# An antibody Fv against a Soonwooa lipocalin-like protein

The starting design is an antibody Fv that sits across several strands and adjoining loops of a lipocalin-like domain-containing protein from Soonwooa. All structures and binding effects here are computed, not measured, and may be mistaken.

Target sequence: MKTLLLAFGLLTLFNCNASKTNADDSKKHDSQLIGKWSMAFDNASITRSRTITREADGKFVADNATRIQGRAQRYQTSGTWWTDNGFYYEANIQSGDTIKYKYKVDNVSKLSFEKESSTEEDYKYFEVRQ

Starting design: VH: QVQLQETGGGLVQPGGSMKISCVTSGFTFSDYAMSWVRQSPGKGLEWVAEIQIKRYSYTTYYAPSVKGRFTVSRDDSQNMVYLQMNNLRAEDTGIYYCAQLNYESDALTYWGQGTTVTVSS VL: DIVLTQTPLTLPVSPGQRATISCRASQSSNPNIIIEINWYQQKPGQPPKLLVHATSKLQSGVPARFSGSGSGTDFTLTIHPVEPEDFATYYCQQSLQVPQTFGGGTKLEIK

Computed backbone of the complex, before any changes:
């Protein structure tokens, strides 16, 4: 089953408490994921790239770029990230969505992510340390 | 070394039709999206149309002012881009440039010298 | 549509000095969309020439005295030092949203 990834991020005016960007102190942050990381995905009709900076306090900011039908879009996302029992979580403040991926630290410069159960195109991807 | 040259402009009456062409050389034409941009003393620079590469199924985009009246097309074997203009209006008068889009930014990297289209009774 | 407003309309400067041209973009209905600005130079009887794209990337062959910067809705082109061949009209453009749009131009004139 080949599924074309639609990279239209949910760009919403989320009524979040902007002052609540701090991570929950009960959440853990695998220090190996801290820093600036990049990923890219490319198929016949869609390209997607992302540069994410993860902070030790559980905040992240990401620059996203997509190209769909030849038209580029750029947008910034932000929110919180945490890890729990081999899973990586990312809560996007703009969309209100939380993603969950199984993750593996391949080495100091490479991370692997896999979605648990998904019909989506990008159920596996890599991040490379910048 | 990159060259773009527009041809086919001239005088046309309102309601008439005209097709202008752009021949290119010095780059791999099929790798680049192409745009038409026009310029007039009253309206300055106005983006008109864009045609994408084969990878993106040759998808086209148009400015609202010309949508439904103008058709952009390309021939990758001849390194040509075309603009068919129908139901022309006085406000379509101007210099028409073809231009090559930058892959990353969609900026207009190289421009031709332009061809003048005059719509007048 | 994103409207680009350039200021000033006319900028008198002397050769050797700094010129700063502003381009302000209208707000997108989605505040997370990133606007990028391209800059072109046009001399009478010639097509526009790309100077800067993606806000700050200098086009190949363009002298280093040209630079672009900005973010959000406020963008600038800086020329330092201004050379005699730089007297021309300068346009900003946003290319990431359809329809692509241009600013009204800034004429750089000898003071």
């Amino acid at each position: 089953m080949k599924t074309l990834l639609l990279a239209f991020g949910l760009l919403t005016l989320f009524n979040c408490n902007a002052s609540k960007t701090n991570a929950d102190d009960s959440k853990k942050h695998d220090s190996q994921l801290i820093g600036k990381w990049s990923m890219a995905f490319d198929n016949a009709s869609i390209t997607r790239s992302r540069t994410i900076t993860r902070e030790a306090d559980g905040k992240f900011v990401a620059d996203n770029a997509t190209r769909i039908q030849g038209r580029a879009q750029r947008y910034q996302t932000s929110g919180t990230w945490w890890t729990d029992n081999g899973f990586y979580y990312e809560a996007n403040i703009q969309s209100g969505d939380t993603i969950k991926y199984k993750y593996k630290v391949d080495n100091v410069s490479k991370l692997s992510f896999e979605k648990e159960s998904s019909t989506e195109e990008d159920y596996k991807y890599f991040e490379v340390r910048q | 070394q990159v060259q773009l040259q527009e041809t086919g402009g001239g005088l046309v009456q309102p309601g008439g039709s005209m097709k202008i062409s752009c021949v290119t050389s010095g780059f791999t034409f099929s790798d680049y999206a192409m745009s038409w941009v026009r310029q007039s003393p009253g309206k300055g620079l106005e983006w008109v149309a864009e045609i994408q590469i084969k990878r993106y199924s040759y998808t086209t985009y148009y400015a609202p002012s010309v949508k439904g009246r103008f058709t952009v097309s390309r021939d990758d074997s001849q390194n040509m881009v075309y603009l068919q203009m129908n139901n022309l209006r006085a406000e379509d008068t101007g210099i028409y440039y073809c231009a090559q889009l930058n892959y990353e930014s969609d900026a207009l990297t190289y421009w031709g010298q332009g061809t003048t289209v005059t719509v007048s009774s | 549509d994103i409207v680009l407003t350039q200021t000033p309309l006319t900028l008198p400067v002397s050769p050797g000095q700094r010129a700063t041209i502003s381009c302000r973009a209208s707000q997108s209905s989605n505040p997370n969309i990133i606007i990028e600005i391209n800059w072109y130079q046009q001399k009478p009887g010639q097509p526009p020439k790309l100077l800067v794209h993606a806000t700050s990337k200098l086009q190949s062959g363009v002298p280093a005295r040209f630079s672009g910067s900005g973010s959000g809705t406020d963008f600038t082109l800086t020329i330092h030092p201004v050379e005699p061949e730089d007297f021309a009209t300068y346009y900003c453009q946003q290319s990431l949203q359809v329809p692509q749009t241009f600013g009204g131009g800034t004429k750089l004139e000898i003071k």

Binder residues are marked heavy or light and are numbered sequentially along each chain, not by an antibody scheme.

The target's R67, R71 and R74 form salt bridges with an acidic patch made of heavy E50, heavy D106 and light E36. CDR-H2 covers the target loops around S45 and G70, while CDR-L1 pairs its backbone with the target strand at R74 and Q76. Each design adds an edit to the running best, which is initially the starting design.

## CDR-H2 and CDR-L1, on either side of the arginines

Heavy Y56R is predicted to diminish binding greatly. The tyrosine lies against target S45, R67, Q69 and G70, whereas the arginine cannot be placed reliably. Losing the ring and bringing a positive charge near target R67 are both plausible costs. The tyrosine stays.

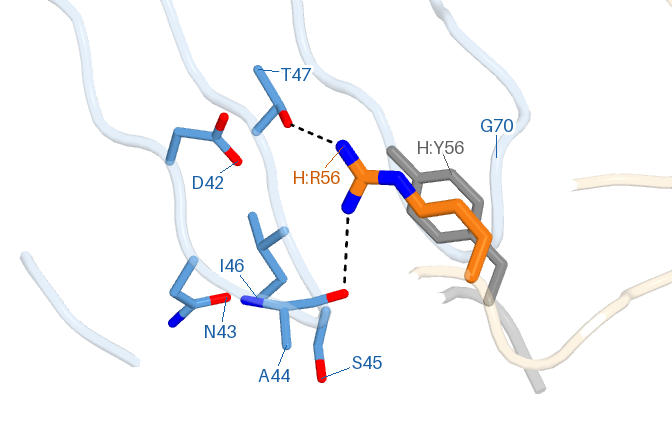
Heavy Y56R near target S45, I46 and G70, with the old side chain in gray, the new one in orange and target residues in blue. Only one of the repeated predictions is pictured each time, with dashes for its possible hydrogen bonds; some don't hold up in repeat predictions, and the text doesn't count them.

Light N32E gives a better predicted binder. Like the asparagine, the glutamate shares a backbone hydrogen bond with target Q76 and rests against Q94. It adds a hydrogen bond to target N92, probably thanks to its longer reach, and light P31 now meets target Q94 too. This design becomes the running best.

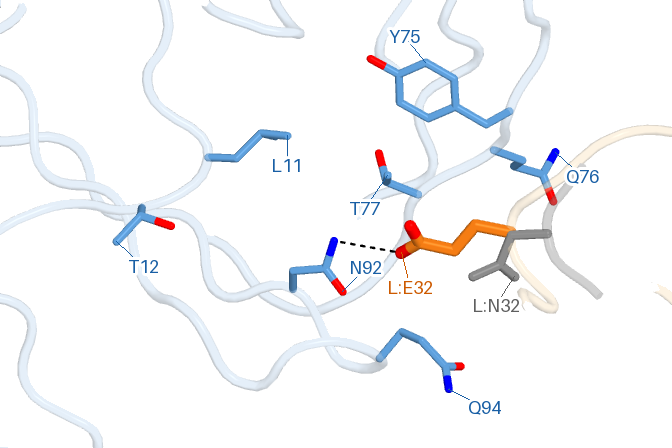
Light N32E with target Q76, N92 and Q94.

## Around target G70 and R71

Light Q100H makes a poorer predicted binder and is dropped. The glutamine only grazes target R71, and the histidine makes no lasting contact. Yet R71 loses its salt bridges to heavy E50 and D106 and its hydrogen bond to the light S95 backbone. The glutamine may therefore help organize the residues that hold this arginine.

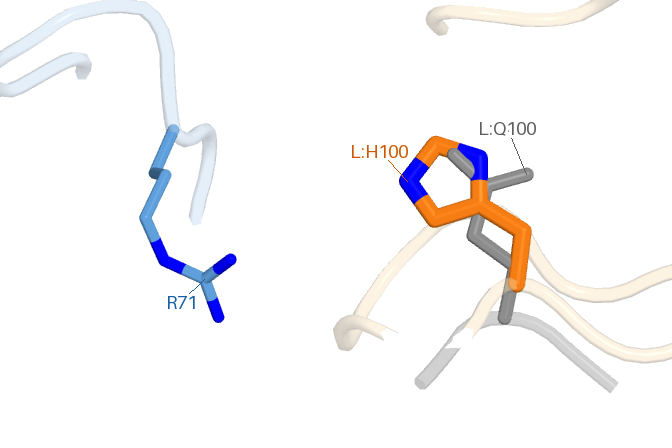
Light Q100H beside target R71.

Heavy Q52N is predicted to diminish binding sharply. The amide, now a methylene shorter, still hydrogen-bonds to the backbone of target G70 but no longer nestles against that residue. Heavy R55 loses its bonds to target D42 and N43, and light P31 leaves target Q94. The shorter reach may shift how the Fv sits, and the glutamine is retained.

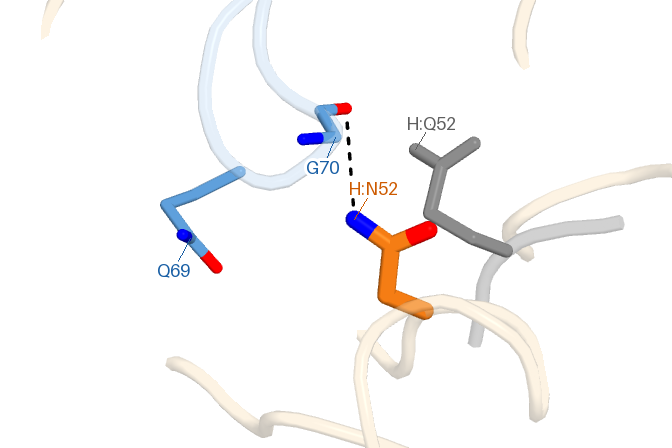
Heavy Q52N beside target Q69 and G70.

Heavy Y56W is predicted to boost binding. Tryptophan keeps the tyrosine's contacts and extends them to target I46 and I68. Its broader ring seems to cover this surface well enough to outweigh the loss of heavy R55's hydrogen bond and packing with target A44. The edit joins light N32E in the running best.

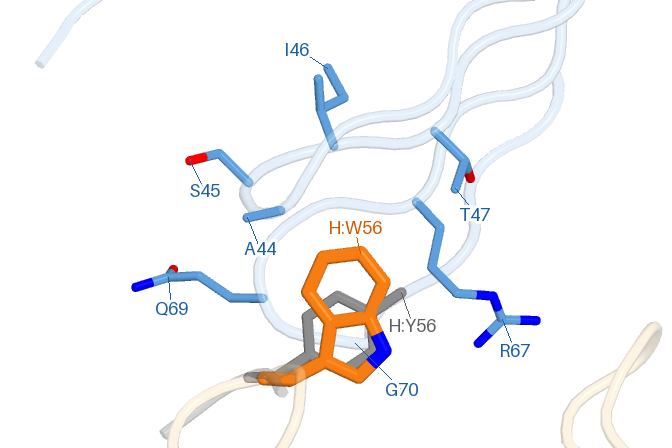
Heavy Y56W among target S45, I46, R67, Q69 and G70.

## The light chain near target Q73

Light Q97I leaves predicted binding about the same and is not kept. The glutamine brushes target R71 and Q73, and the isoleucine brushes only R71. With so little contact, the choice between polar and hydrophobic appears to matter little.

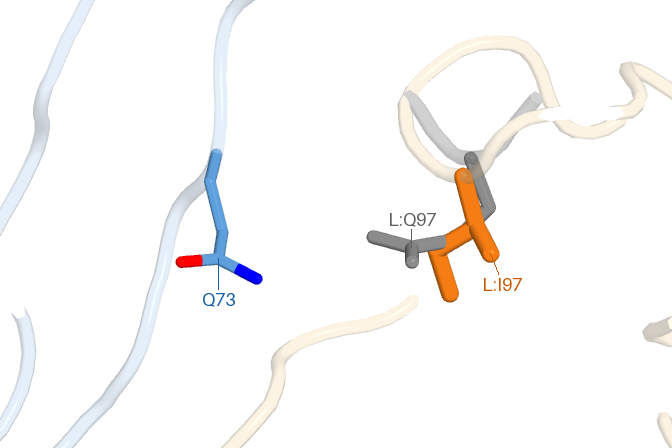
Light Q97I next to target Q73.

With light I33F, the design is a poorer predicted binder. Phenylalanine keeps the isoleucine's contact with target Q73 and adds Y75, while heavy W56 gains target T47. However, light E32 loses its hydrogen bonds to target Q76 and N92, and light P31 parts from target Q94. The bulky ring probably pushes its own loop out of position, and the edit is set aside.

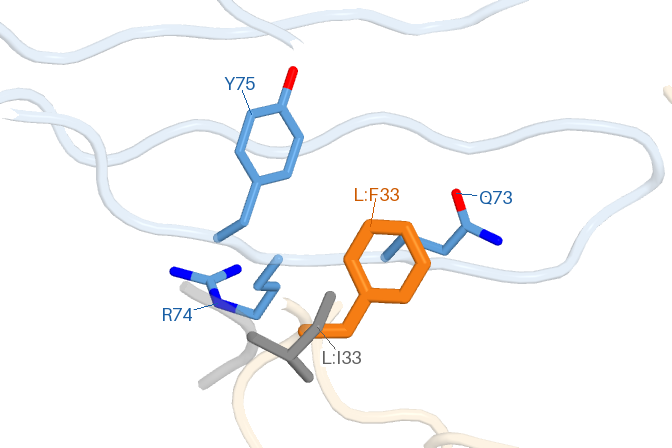
Light I33F along target Q73, R74 and Y75.

## The heavy chain near target R67

Heavy Y103E makes little difference to predicted binding, and the tyrosine stays. Either residue hydrogen-bonds to target R67 through its backbone, which likely explains why the side chain can change.

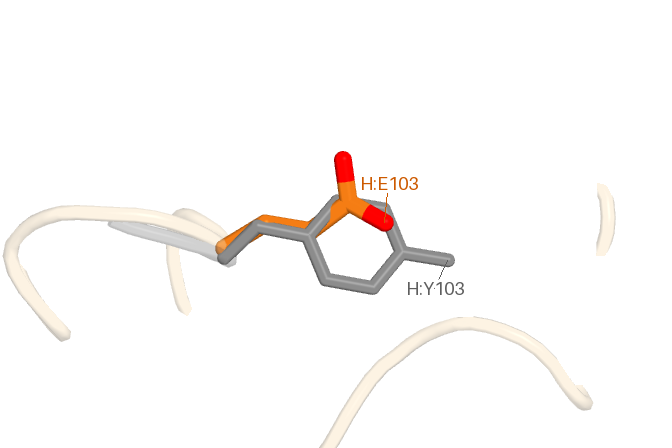
Heavy Y103E, with no target residue near enough to be drawn.

Heavy W56G yields a poorer predicted binder. Glycine has no side chain, so the broad contact with target S45, I46 and R67 through G70 shrinks to a faint touch on Q69 and G70. This supports the idea that the position works by covering surface. The running best keeps its tryptophan.

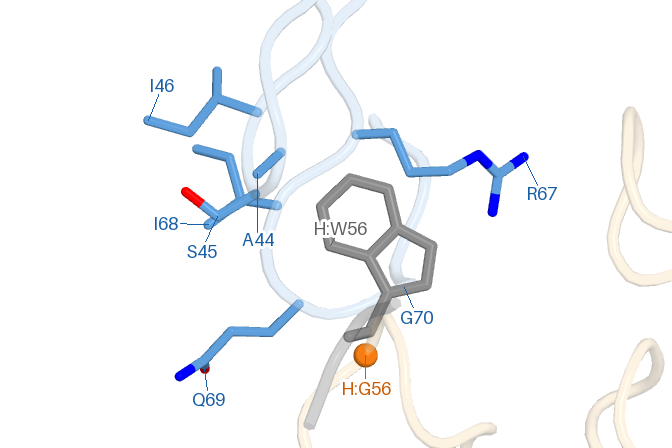
Heavy W56G with target S45, I46 and R67 through G70.

## The target strands at Q73 and D42

Light I33Q is predicted to diminish binding and is discarded. Isoleucine sits against target Q73, while glutamine merely skims Q73, R74 and Y75. A new contact between heavy W56 and target T47 does not compensate. Taken with the phenylalanine result, this suggests a preference for a compact hydrophobic side chain.

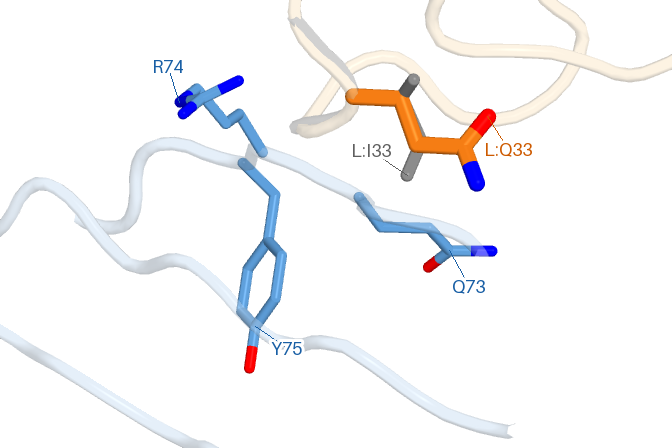
Light I33Q along target Q73, R74 and Y75.

Heavy R55W produces a far poorer predicted binder. Arginine forms a salt bridge with target D42 and a hydrogen bond to the N43 backbone, whereas the uncharged tryptophan finds no stable partner. Heavy Q52 also loses its hydrogen bond to target G70, and light P31 its contact with target Q94. This spot seems to need a long, positive hydrogen-bond donor, and the arginine remains.

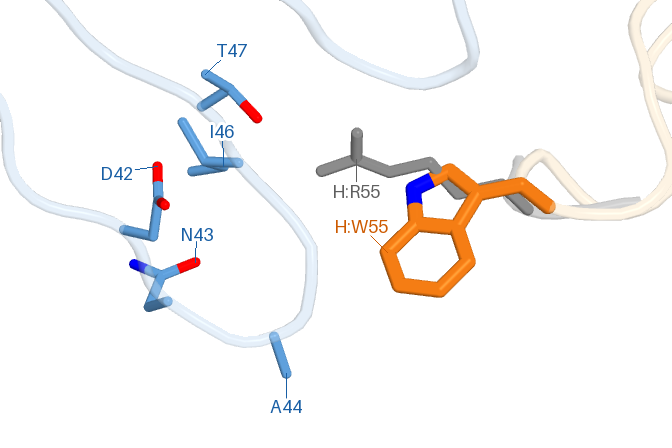
Heavy R55W facing target D42, N43 and A44.

## CDR-H3 and the neighbouring light loops

Predicted binding is essentially unchanged by heavy L101D, which is not carried forward. Leucine lies at the fringe of target R71. Aspartate could in principle pair with that arginine, but it forms no persistent contact, perhaps because it is too short.

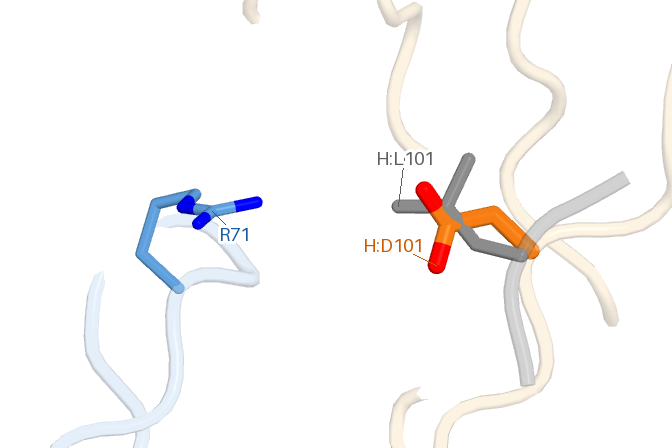
Heavy L101D near target R71.

Light E32P is predicted to diminish binding severely. The hydrogen bonds to target Q76 and N92 vanish, as do the contacts of light residues 31 and 32 with target Q94, leaving proline only a slight touch on target Y75. Proline lacks a backbone NH and restricts the chain's shape, so it probably cannot pair with this strand. The glutamate stays.

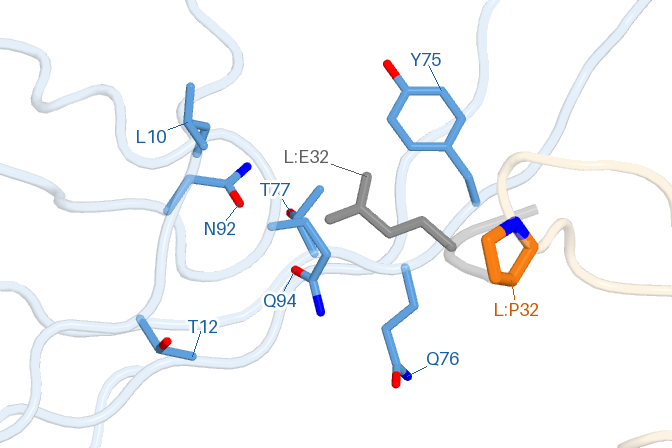
Light E32P with target Y75, Q76, N92 and Q94.

The design with heavy L101Y is a better predicted binder and becomes the running best. The tyrosine's own contacts hardly explain this: where leucine grazes target R71, it grazes R67 and R71. Nearby, heavy Q52 gains contact with target Q69, and heavy Y103 with target G70. Meanwhile heavy Q52 gives up its hydrogen bond to target G70, and heavy E50 fits less closely against target R71. The benefit may come indirectly, from resettling the heavy loops.

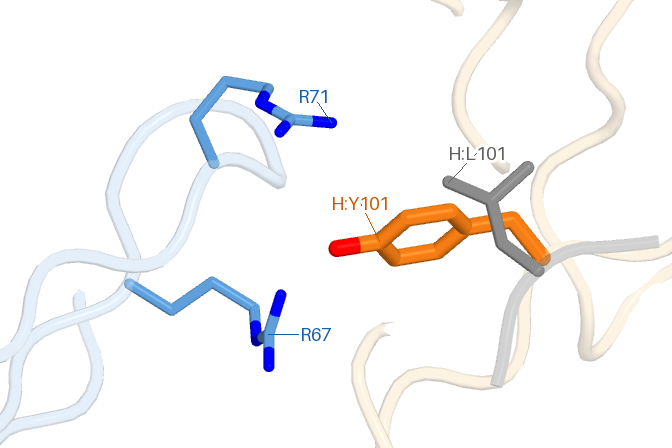
Heavy L101Y near target R67 and R71.

Light S95T has no clear effect on predicted binding, so the serine is kept. The hydrogen bond to target R71 comes from the backbone and survives the added methyl group.

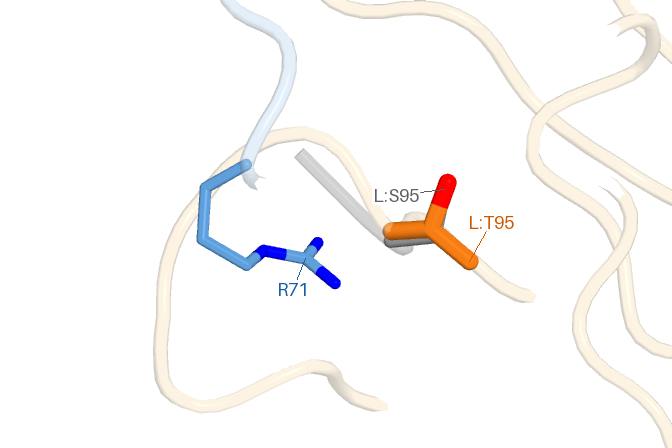
Light S95T beside target R71.

Heavy Y103E, now made alongside heavy Y101, again leaves predicted binding about level. Glutamate keeps the backbone hydrogen bond and close contact with target R67 and adds a salt bridge to it. It loses the tyrosine's contact with target G70, however, and heavy Q52 slips off target Q69. Gain and loss may cancel, and the edit is not adopted.

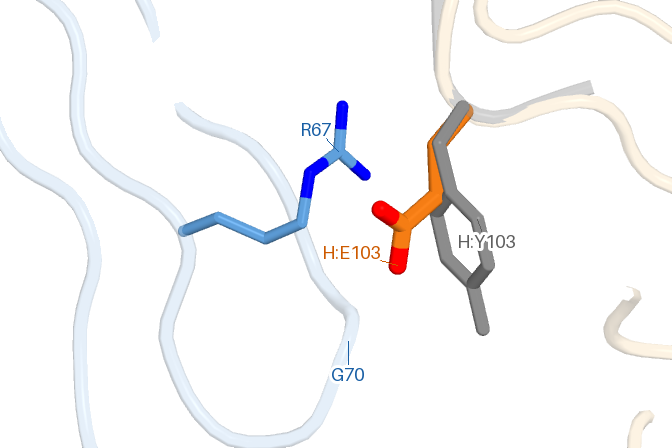
Heavy Y103E with target R67 and G70.

## The whole interface

The best design overall carries heavy Y56W/L101Y and light N32E. It is a far better predicted binder than the starting design, although its interface is modelled with only moderate confidence.

Final design: VH: QVQLQETGGGLVQPGGSMKISCVTSGFTFSDYAMSWVRQSPGKGLEWVAEIQIKRWSYTTYYAPSVKGRFTVSRDDSQNMVYLQMNNLRAEDTGIYYCAQYNYESDALTYWGQGTTVTVSS VL: DIVLTQTPLTLPVSPGQRATISCRASQSSNPEIIIEINWYQQKPGQPPKLLVHATSKLQSGVPARFSGSGSGTDFTLTIHPVEPEDFATYYCQQSLQVPQTFGGGTKLEIK

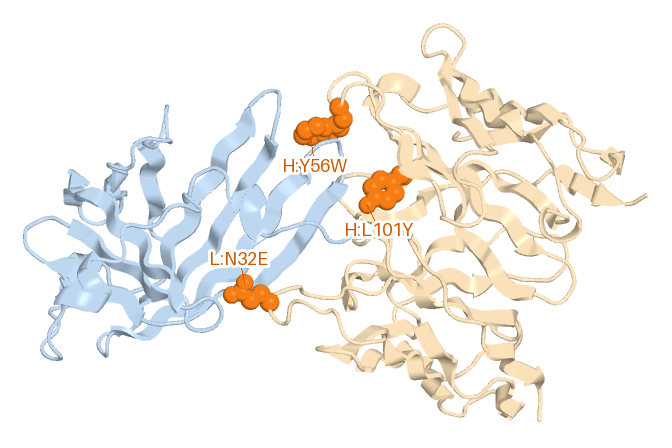
The final complex, with the target in pale blue, the binder in pale orange, and heavy Y56W/L101Y and light N32E as orange spheres.

In CDR-H2, the predictions favor a broad aromatic at heavy 56, with tryptophan spanning target S45 through T47 and R67 through G70. Beside it they favor arginine at heavy 55 for target D42, and the full length of glutamine at heavy 52.

In CDR-L1, they favor backbone pairing from light 32 and 34 to target Q76 and R74, glutamate at light 32 to reach target N92, and a compact hydrophobe such as isoleucine at light 33.

Around the target's arginines, the favored design retains the acids heavy E50, heavy D106 and light E36, though none is tested by an edit. Tyrosine at heavy 101 and glutamine at light 100 are preferred despite little direct contact. Extra acids at heavy 101 or 103 bring no predicted gain, and light 95 and 97 tolerate the edits tried.

The predictions argue against removing the ring at heavy 56, trading the charge at heavy 55 for aromatic bulk, or shortening heavy 52. On the light chain, they disfavor proline at 32, a bulky or polar residue at 33, and histidine at 100.